# Mutational analysis of a minibinder against a CsgD family regulator

The target was a DNA-binding CsgD family transcriptional regulator from Streptomyces.

Target sequence: MTRAGIFVENQLALLGIRYLLDAEADIQVAFAASTPFAVAPGSVDCLVLDRGLLGELPPAVPAARTVLLTRGPEPGSERTGATLPLDDAPLLLVDAIRRVAAPGPAPVRQGVATLSPREREVLGHLVEGCTHDQAARRIGISQHTVDTYVKRIRSKLGAHNKAQLVRAALTIP

Starting binder sequence: SRAERIRALQKLSLRLYKSPEFTEAEKEEIARLGTDLNPRVTRGILTDADLDYYQREWEEIASRPR

Folding the sequences together gives this model.
């Protein structure tokens, strides 16, 4: 059971995140608040935090155990365990929570073997030179869904553009 | 309103926790009260008596001699 605390200023987003995480049997929402408060050390395994609140909290939860939510795509913070745009949360947030809440060293780029079967299928088509639209047609899913899988693959492999993604796929055992 | 009172208590807890005048044990007490209160806020059932309790507890910690 992973205990997650949520600090998000926007009330509708906060409710959506609660709904999303409540569907996962291995994640307990310990609290969900739009106003920061003092968090006891060890009371949560992971903190989900709106970027607007980043400087408001004491260091009771390490940055390595924090998932930072941003308004749009931007490079991950070196100081947080994961960073993702709020719009990507429905597909990516659960995996990010599990990753940063796991015991051990700071999160590192994962190999191709840690991709889901669908993620591996999407990556295979991209390595072959397919556009996202071509991959979608060959798999039988929407282009929007392919775009979402590509974001997941990029996060897991630490690749920020297609060239890096292809390189990672070809060089990782 | 009760919502405004809850927000004020949340801010109070954070302000006290950040204050350098409290020992680590006192900071743990401050944060533990917030960790007890805020799941109840999230689930939506709090009385004015509940809020009085948390306010008194934080005020008691803040009033201790240093």
């Amino acid at each position: 059971m992973t205990r997650a605390g949520i600090f998000v200023e926007n009330q509708l987003a906060l409710l959506g995140i609660r709904y999303l995480l409540d569907a996962e049997a291995d994640i307990q929402v310990a609290f969900a608040a739009s106003t920061p408060f003092a968090v006891a050390p060890g009371s949560v395994d992971c903190l989900v935090l709106d970027r607007g609140l980043l400087g408001e909290l004491p260091p009771a939860v390490p940055a390595a155990r924090t998932v930072l939510l941003t308004r749009g795509p931007e490079p991950g913070s070196e100081r947080t365990g994961a960073t993702l745009p709020l719009d990507d949360a429905p597909l990516l947030l659960v995996d990010a929570i599990r990753r940063v809440a796991a015991p051990g060293p700071a999160p590192v780029r994962q190999g191709v073997a840690t991709l889901s079967p669908r993620e591996r299928e999407v990556l295979g088509h991209l390595v072959e030179g397919c556009t996202h639209d071509q991959a979608a047609r060959r798999i039988g899913i929407s282009q929007h869904t392919v775009d979402t899988y590509v974001k997941r693959i990029r996060s897991k492999l630490g690749a920020h553009n297609k060239a890096q993604l292809v390189r990672a796929a070809l060089t990782i055992p | 309103s009760r919502a405004e009172r809850i927000r004020a208590l949340q801010k109070l807890s954070l302000r006290l926790y950040k204050s350098p005048e409290f020992t680590e044990a006192e900071k743990e007490e401050i944060a533990r009260l917030g960790t007890d209160l805020n799941p109840r806020v999230t689930r939506g059932i709090l009385t004015d008596a509940d809020l009085d309790y948390y306010q008194r507890e934080w005020e008691e910690i803040a009033s201790r001699p240093r």

All structures and binding effects described here were computed rather than measured.

## Round 1: Gln10Asn and Gly34Ala

In the binder's first helix, Gln10 lay against target Thr35 and Phe37; in its second, Gly34 only grazed target Phe37 and Ala38. Where Gln10Asn and Gly34Ala were made together, predicted affinity climbed sharply, and both were carried forward.

Asn10 hydrogen-bonded to target Thr35 while still touching Phe37, and Ala34 packed against that same ring. The binder's own Thr35 gained a hydrogen bond to the backbone of target Ala38. A shorter amide and an added methyl group may each have improved the fit, but their contributions could not be separated.

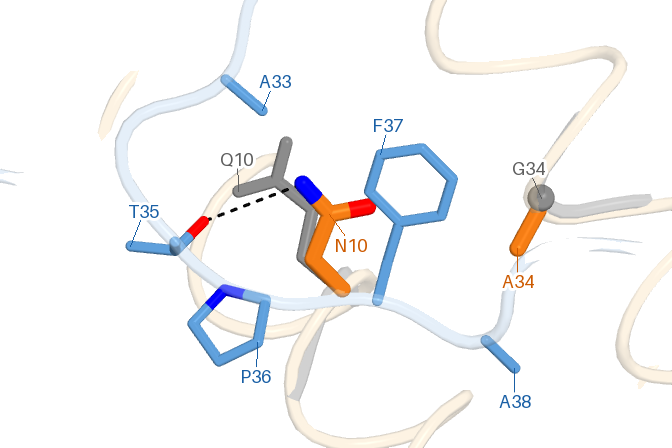
Gln10Asn and Gly34Ala near target Ala33, Thr35, Pro36, Phe37 and Ala38, with old side chains in gray, new ones in orange and target residues in blue. Only one of the repeated predictions is pictured each time, with dashes for its possible hydrogen bonds; the description keeps to bonds found in a majority of the models.

## Round 2: Leu12Ala

Leu12, in the binder's first helix, had no consistent contact with the target. With Leu12Ala, the binder was predicted to rank alongside the best design so far, which stayed unchanged. Alanine also lay clear of the target, suggesting that the interface did not need the larger side chain.

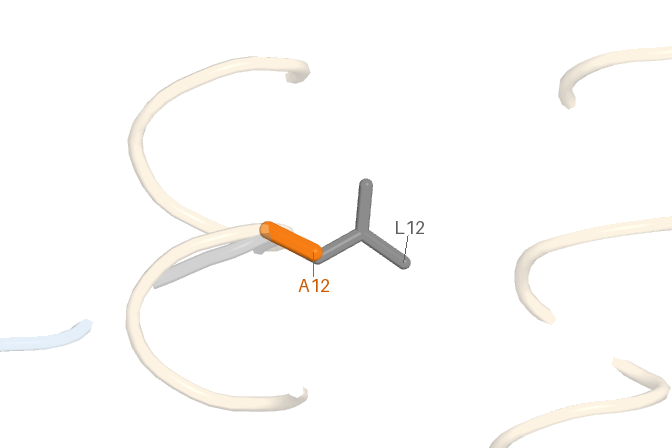
Leu12Ala, with no target residue close enough to be drawn.

## Round 3: Thr35Ala

Binder Thr35, in the second helix, hydrogen-bonded to the backbone of target loop residues Ala38 and Ala40 and packed against the latter. Thr35Ala made the binder hold the target less tightly in the prediction and was discarded.

Alanine kept none of these contacts. Binder Lys18 and Thr42 also lost their hydrogen bonds to target Glu56 and Ala32, respectively, and binder Tyr17 moved from target Pro58 to Pro59. The threonine hydroxyl probably helped to position the binder along the loop.

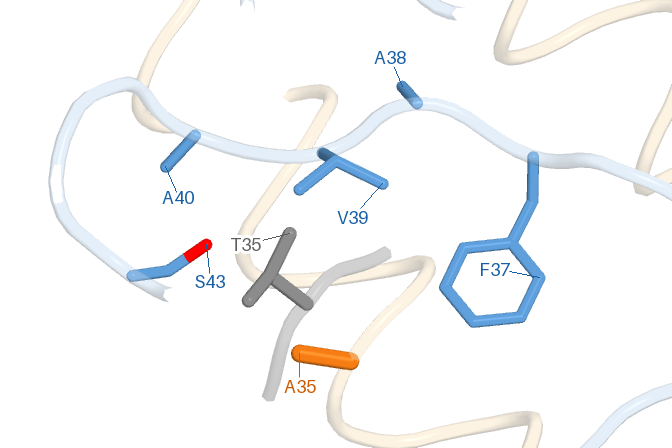
Thr35Ala near target Phe37, Ala38, Val39, Ala40 and Ser43.

## Round 4: Leu14Tyr and Ala31Ile

Binder Leu14, in the first helix, touched target Pro36, Phe37, Ala38 and Pro58, while binder Ala31, in the second, rested on target Ala38 and Ala40. If given Leu14Tyr and Ala31Ile, the binder was expected to bind far worse, so neither was kept. No reliable complex emerged. Both mutations added bulk at close contacts, and either could have caused crowding.

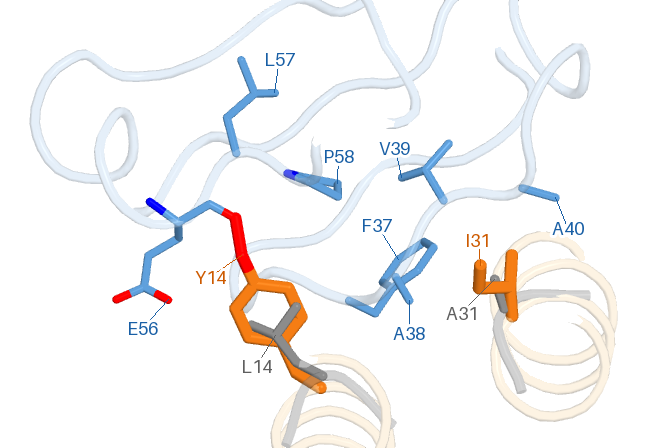
Leu14Tyr and Ala31Ile near target Phe37 to Ala40 and Glu56 to Pro58.

## Round 5: Leu14Phe and Thr42Val

Leu14Phe altered the same nonpolar contact and was paired with Thr42Val. Binder Thr42, in the second helix, met a target strand, packing against Phe31 and hydrogen-bonding to the backbone of Ala32. Where both mutations were made, computed affinity fell steeply, and the pair was dropped.

The binder could not be placed with confidence. The aromatic ring may have been too large, or valine, which resembles threonine but lacks its hydroxyl, may have forfeited the bond to the strand.

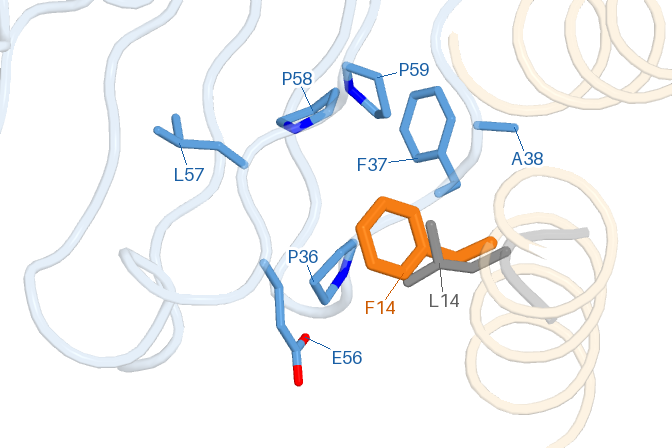
Leu14Phe near target Pro36 to Ala38 and Glu56 to Pro59.

## Round 6: Ser13Tyr and Pro39Met

Binder Ser13, in the first helix, hydrogen-bonded to the backbone of target Ala38, and binder Pro39, in the second, touched target Ala30. With Ser13Tyr and Pro39Met, the binder was predicted to rank far below the best design so far, and neither was retained.

The binding mode became uncertain. Tyrosine could hardly place its hydroxyl where serine did, although a contribution from methionine could not be excluded.

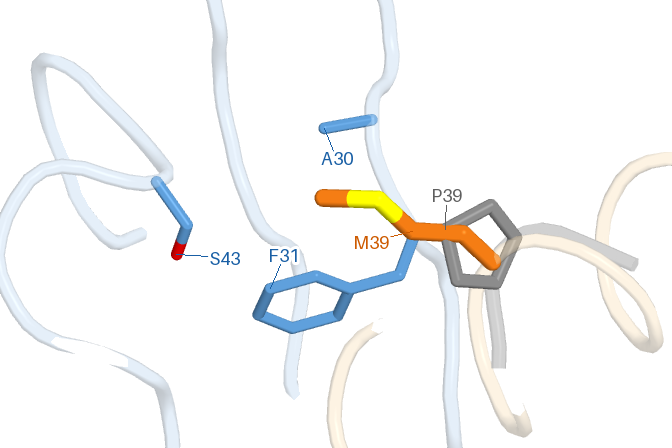
Pro39Met near target Ala30, Phe31 and Ser43.

## Round 7: Arg40Lys

Arg40, in the binder's second helix, made no lasting contact with the target. Arg40Lys gave tighter predicted binding and was adopted. Lysine preserved the positive charge and likewise stayed off the target, so the contacts did not explain the gain.

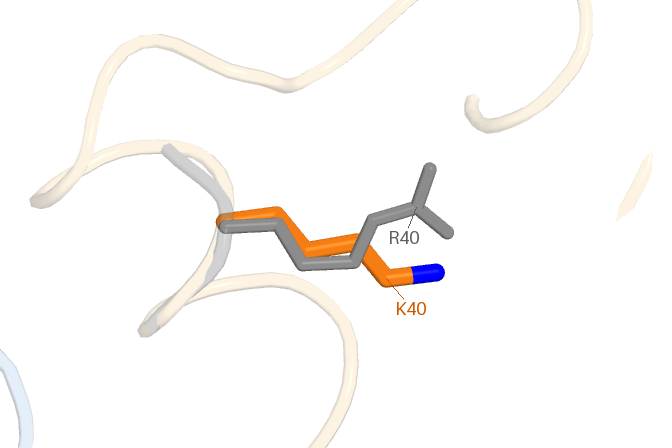
Arg40Lys, with no target residue near enough to be shown.

## Round 8: Lys18Pro

Binder Lys18, in the first helix, hydrogen-bonded to the backbone of target Glu56. If it carried Lys18Pro, the binder was expected to bind much more weakly, and lysine was retained.

No dependable pose was found. Proline cannot donate that hydrogen bond, and it also lacks the backbone amide hydrogen that sustains a helix, so it may have distorted the helix itself.

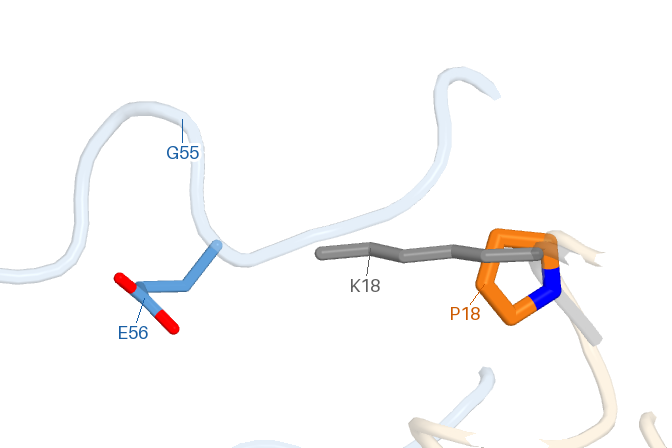
Lys18Pro, laid onto the earlier design's pose, near target Gly55 and Glu56.

## Round 9: Ala31Met

Ala31Met lengthened the binder side chain that rested on target Ala38 and Ala40. Where it was introduced, predicted affinity declined, and the mutation was set aside.

Methionine kept those contacts and also reached target Val39 and Pro41, but binder Thr35 lost its hydrogen bond to target Ala38. The extra bulk probably disturbed the close approach to the loop, costing more than the wider contact returned.

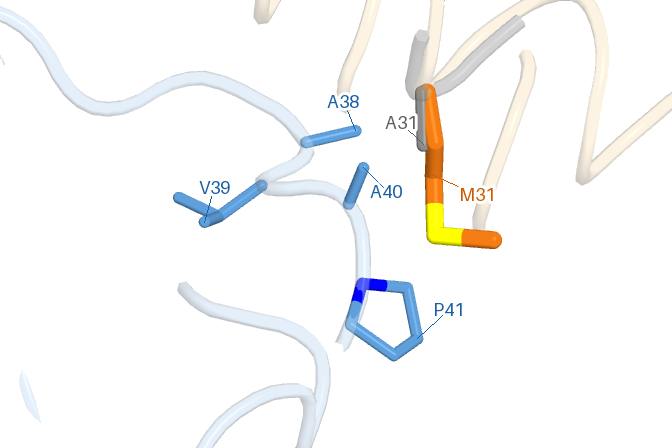
Ala31Met near target Ala38, Val39, Ala40 and Pro41.

## Round 10: Ala31Phe

Ala31Phe placed an aromatic ring at the same binder position, opposite target Ala38 and Ala40. With this mutation, the binder's predicted standing was far below that of the best design so far, and alanine remained.

The complex could no longer be modelled reliably. Space here appeared limited: flexible methionine was accommodated at a cost, whereas a rigid ring apparently was not.

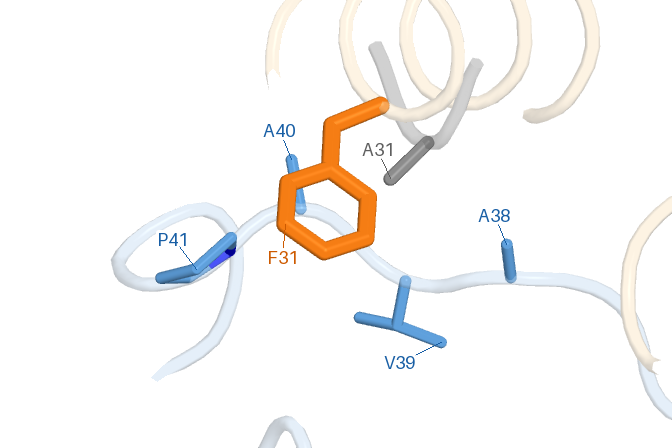
Ala31Phe near target Ala38, Val39, Ala40 and Pro41.

## Round 11: Ala34Asp

The methyl group of binder Ala34 lay against target Phe37. Ala34Asp greatly loosened predicted binding and was rejected. No convincing placement of the binder remained. Aspartate is both larger than alanine and charged, and probably suited a tight, nonpolar contact poorly.

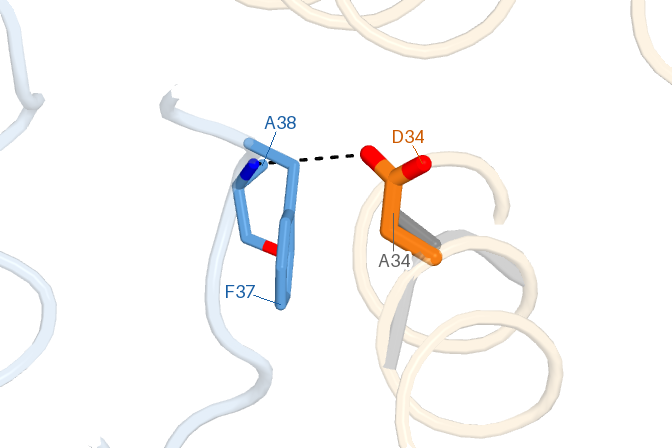
Ala34Asp near target Phe37 and Ala38.

## Round 12: Pro39Val

In the best design so far, binder Pro39 only brushed target Ala30 and Phe31. If given Pro39Val, the binder was expected to bind better, and the mutation was carried forward.

Valine touched the same residues just as lightly, and binder Thr35 ceased packing against target Ala40, so the contacts offered no explanation. Removing proline may instead have eased a constraint on the second helix, although the methionine variant of round 6, confounded by Ser13Tyr, could not confirm this.

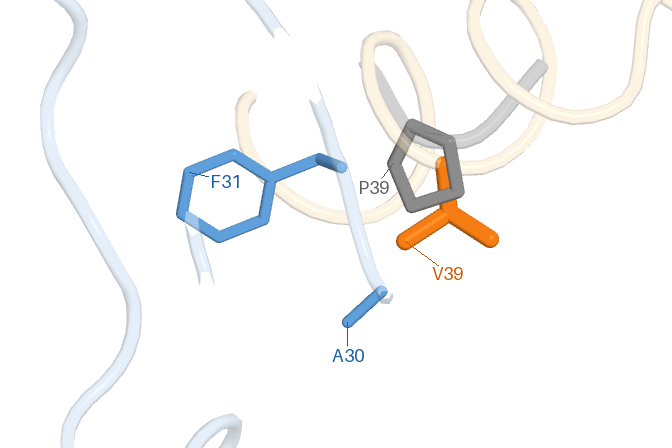
Pro39Val near target Ala30 and Phe31.

## Round 13: Ala34Gln

Ala34Gln introduced a longer, neutral polar side chain where the binder's alanine met target Phe37. Where it was made, modelled affinity dropped sharply, and it was not kept.

Glutamine still touched Phe37, but the binder shifted. Its Tyr17 moved from target Pro58 to Pro59, its Lys18 lost the bond to target Glu56, and its Ala31 left target Ala38. Together with the aspartate result, this suggested that size or polarity was the obstacle, even without a charge.

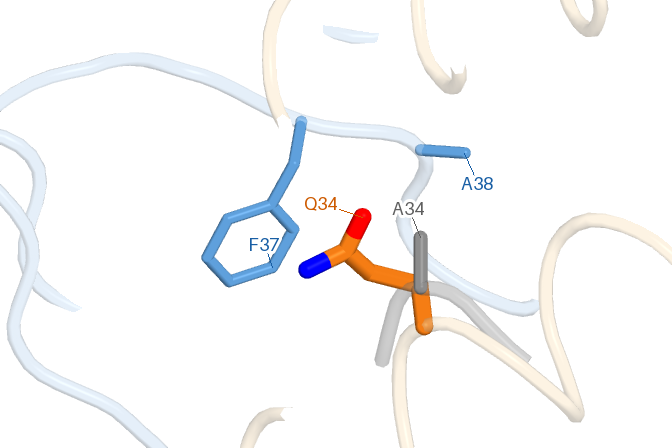
Ala34Gln near target Phe37 and Ala38.

## Round 14: Leu12Ala and Leu14Val

Binder Leu12 lay away from the target, whereas Leu14 touched target Pro36, Phe37, Ala38 and Pro58. With Leu12Ala and Leu14Val, the binder was predicted to rank above the best design so far, and both were adopted.

Ala12 remained out of contact, and Val14 kept Pro36, Phe37 and Pro58 but no longer reached Ala38. Because Leu12Ala alone had been neutral in round 2, valine was the likelier source of the gain. A compact side chain may have fitted better, consistent with the poor predictions for both pairs containing an aromatic residue here. Binder Lys18 lost its bond to target Glu56, which therefore appeared dispensable.

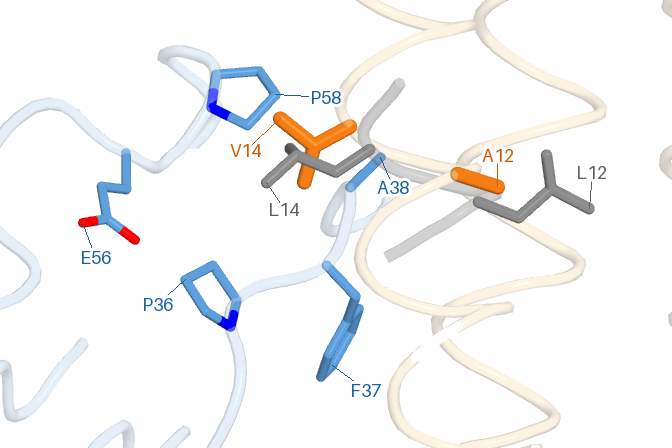
Leu14Val and Leu12Ala, with target Pro36, Phe37, Ala38, Glu56 and Pro58.

## Round 15: Glu4Ala

Glu4, near the start of the binder's first helix, did not steadily engage the target. Glu4Ala left predicted binding much as before and was not carried forward. Alanine made no contact either, and the negative charge seemed to matter little.

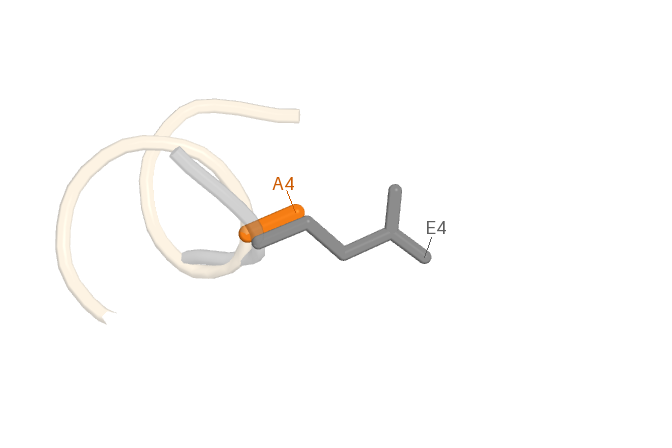
Glu4Ala, with no target residue within drawing range.

## Round 16: Arg2Met

Binder Arg2, at the same end of the helix, also lacked a stable target contact. If given Arg2Met, the binder was expected to bind about equally well, and arginine was retained. Methionine found no partner on the target, so this position probably lay outside the interface.

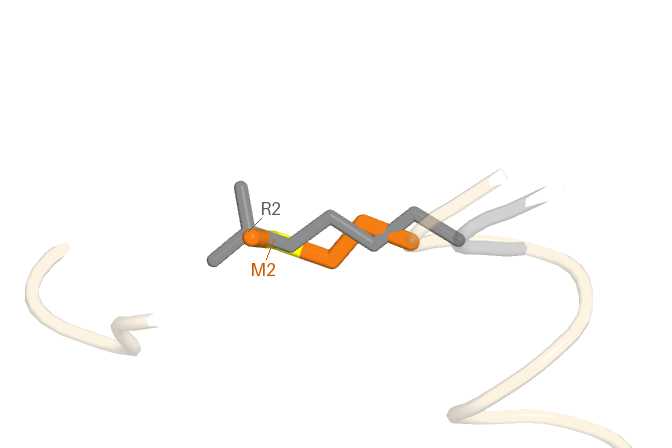
Arg2Met, with no target residue close enough to appear.

## Round 17: Tyr17Lys and Asn38Ser

Binder Tyr17, in the first helix, lay against target Ala38 and Pro58, and binder Asn38, in the second, against target Phe37. Where Tyr17Lys and Asn38Ser were combined, predicted affinity fell heavily, and both were discarded.

No trustworthy pose was obtained. Lysine replaced an aromatic surface with a flexible, charged chain, while serine may have been too short to reach Phe37. Either could have been responsible.

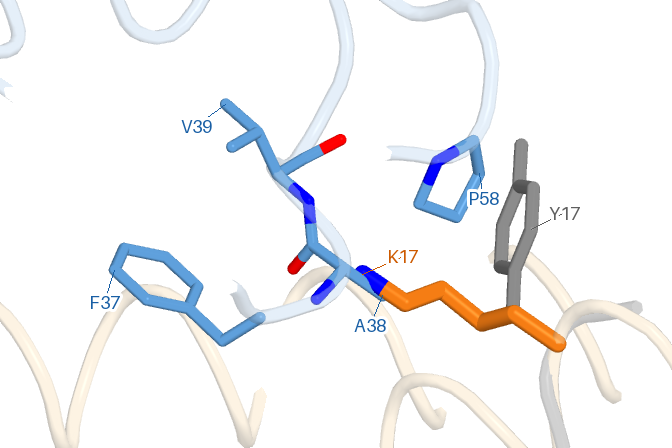
Tyr17Lys, laid onto the earlier design's pose, near target Phe37, Ala38, Val39 and Pro58.

## The final design and what the target favors

The best design overall came from round 14 and carried Gln10Asn, Leu12Ala, Leu14Val, Gly34Ala, Pro39Val and Arg40Lys. It was predicted to bind far better than the starting design, with a confidently modelled interface.

Final binder sequence: SRAERIRALNKASVRLYKSPEFTEAEKEEIARLATDLNVKVTRGILTDADLDYYQREWEEIASRPR

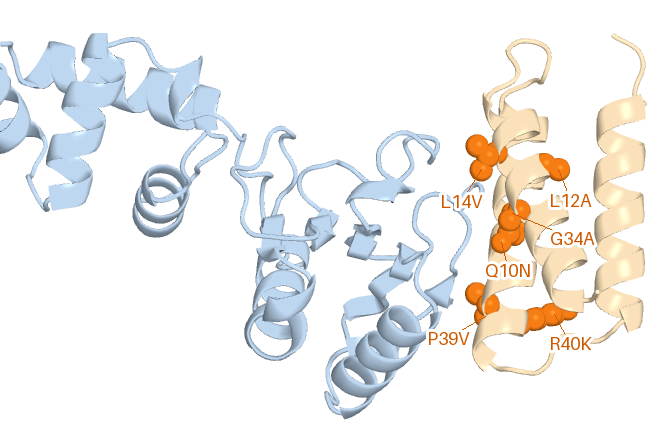
The final complex, with the target in pale blue, the binder in pale orange and side chains that differ from the start as orange spheres.

The predictions favored two helices fitted closely around the target loop from Thr35 to Ala40. Binder Asn10, Val14, Ala34 and Asn38 surrounded target Phe37, while binder Val14 and Tyr17 covered target Pro58. Position 14 appeared to suit a compact aliphatic side chain, and positions 31 and 34 suited alanine.

Small polar side chains supplied the hydrogen bonds: binder Asn10 to target Thr35, and binder Ser13, Thr35 and Thr42 to the backbone of target Ala38, Ala40 and Ala32, respectively. The backbone of binder Thr42 also bonded to target Arg18. Of these binder residues, only Thr35 was tested alone; the others, like Tyr17 and Asn38, were changed only in pairs. Val39 and Lys40 were favored without clear support from contacts, and positions 2, 4 and 12 tolerated the substitutions tried.

The predictions argued against bulk at binder position 31, larger polar or charged residues at 34, removal of the hydroxyl at 35, proline at 18 and, less certainly, aromatic rings at 13 and 14. Overall, they favored a close fit that preserved hydrogen bonding to the target loop over larger side chains that reached more of it.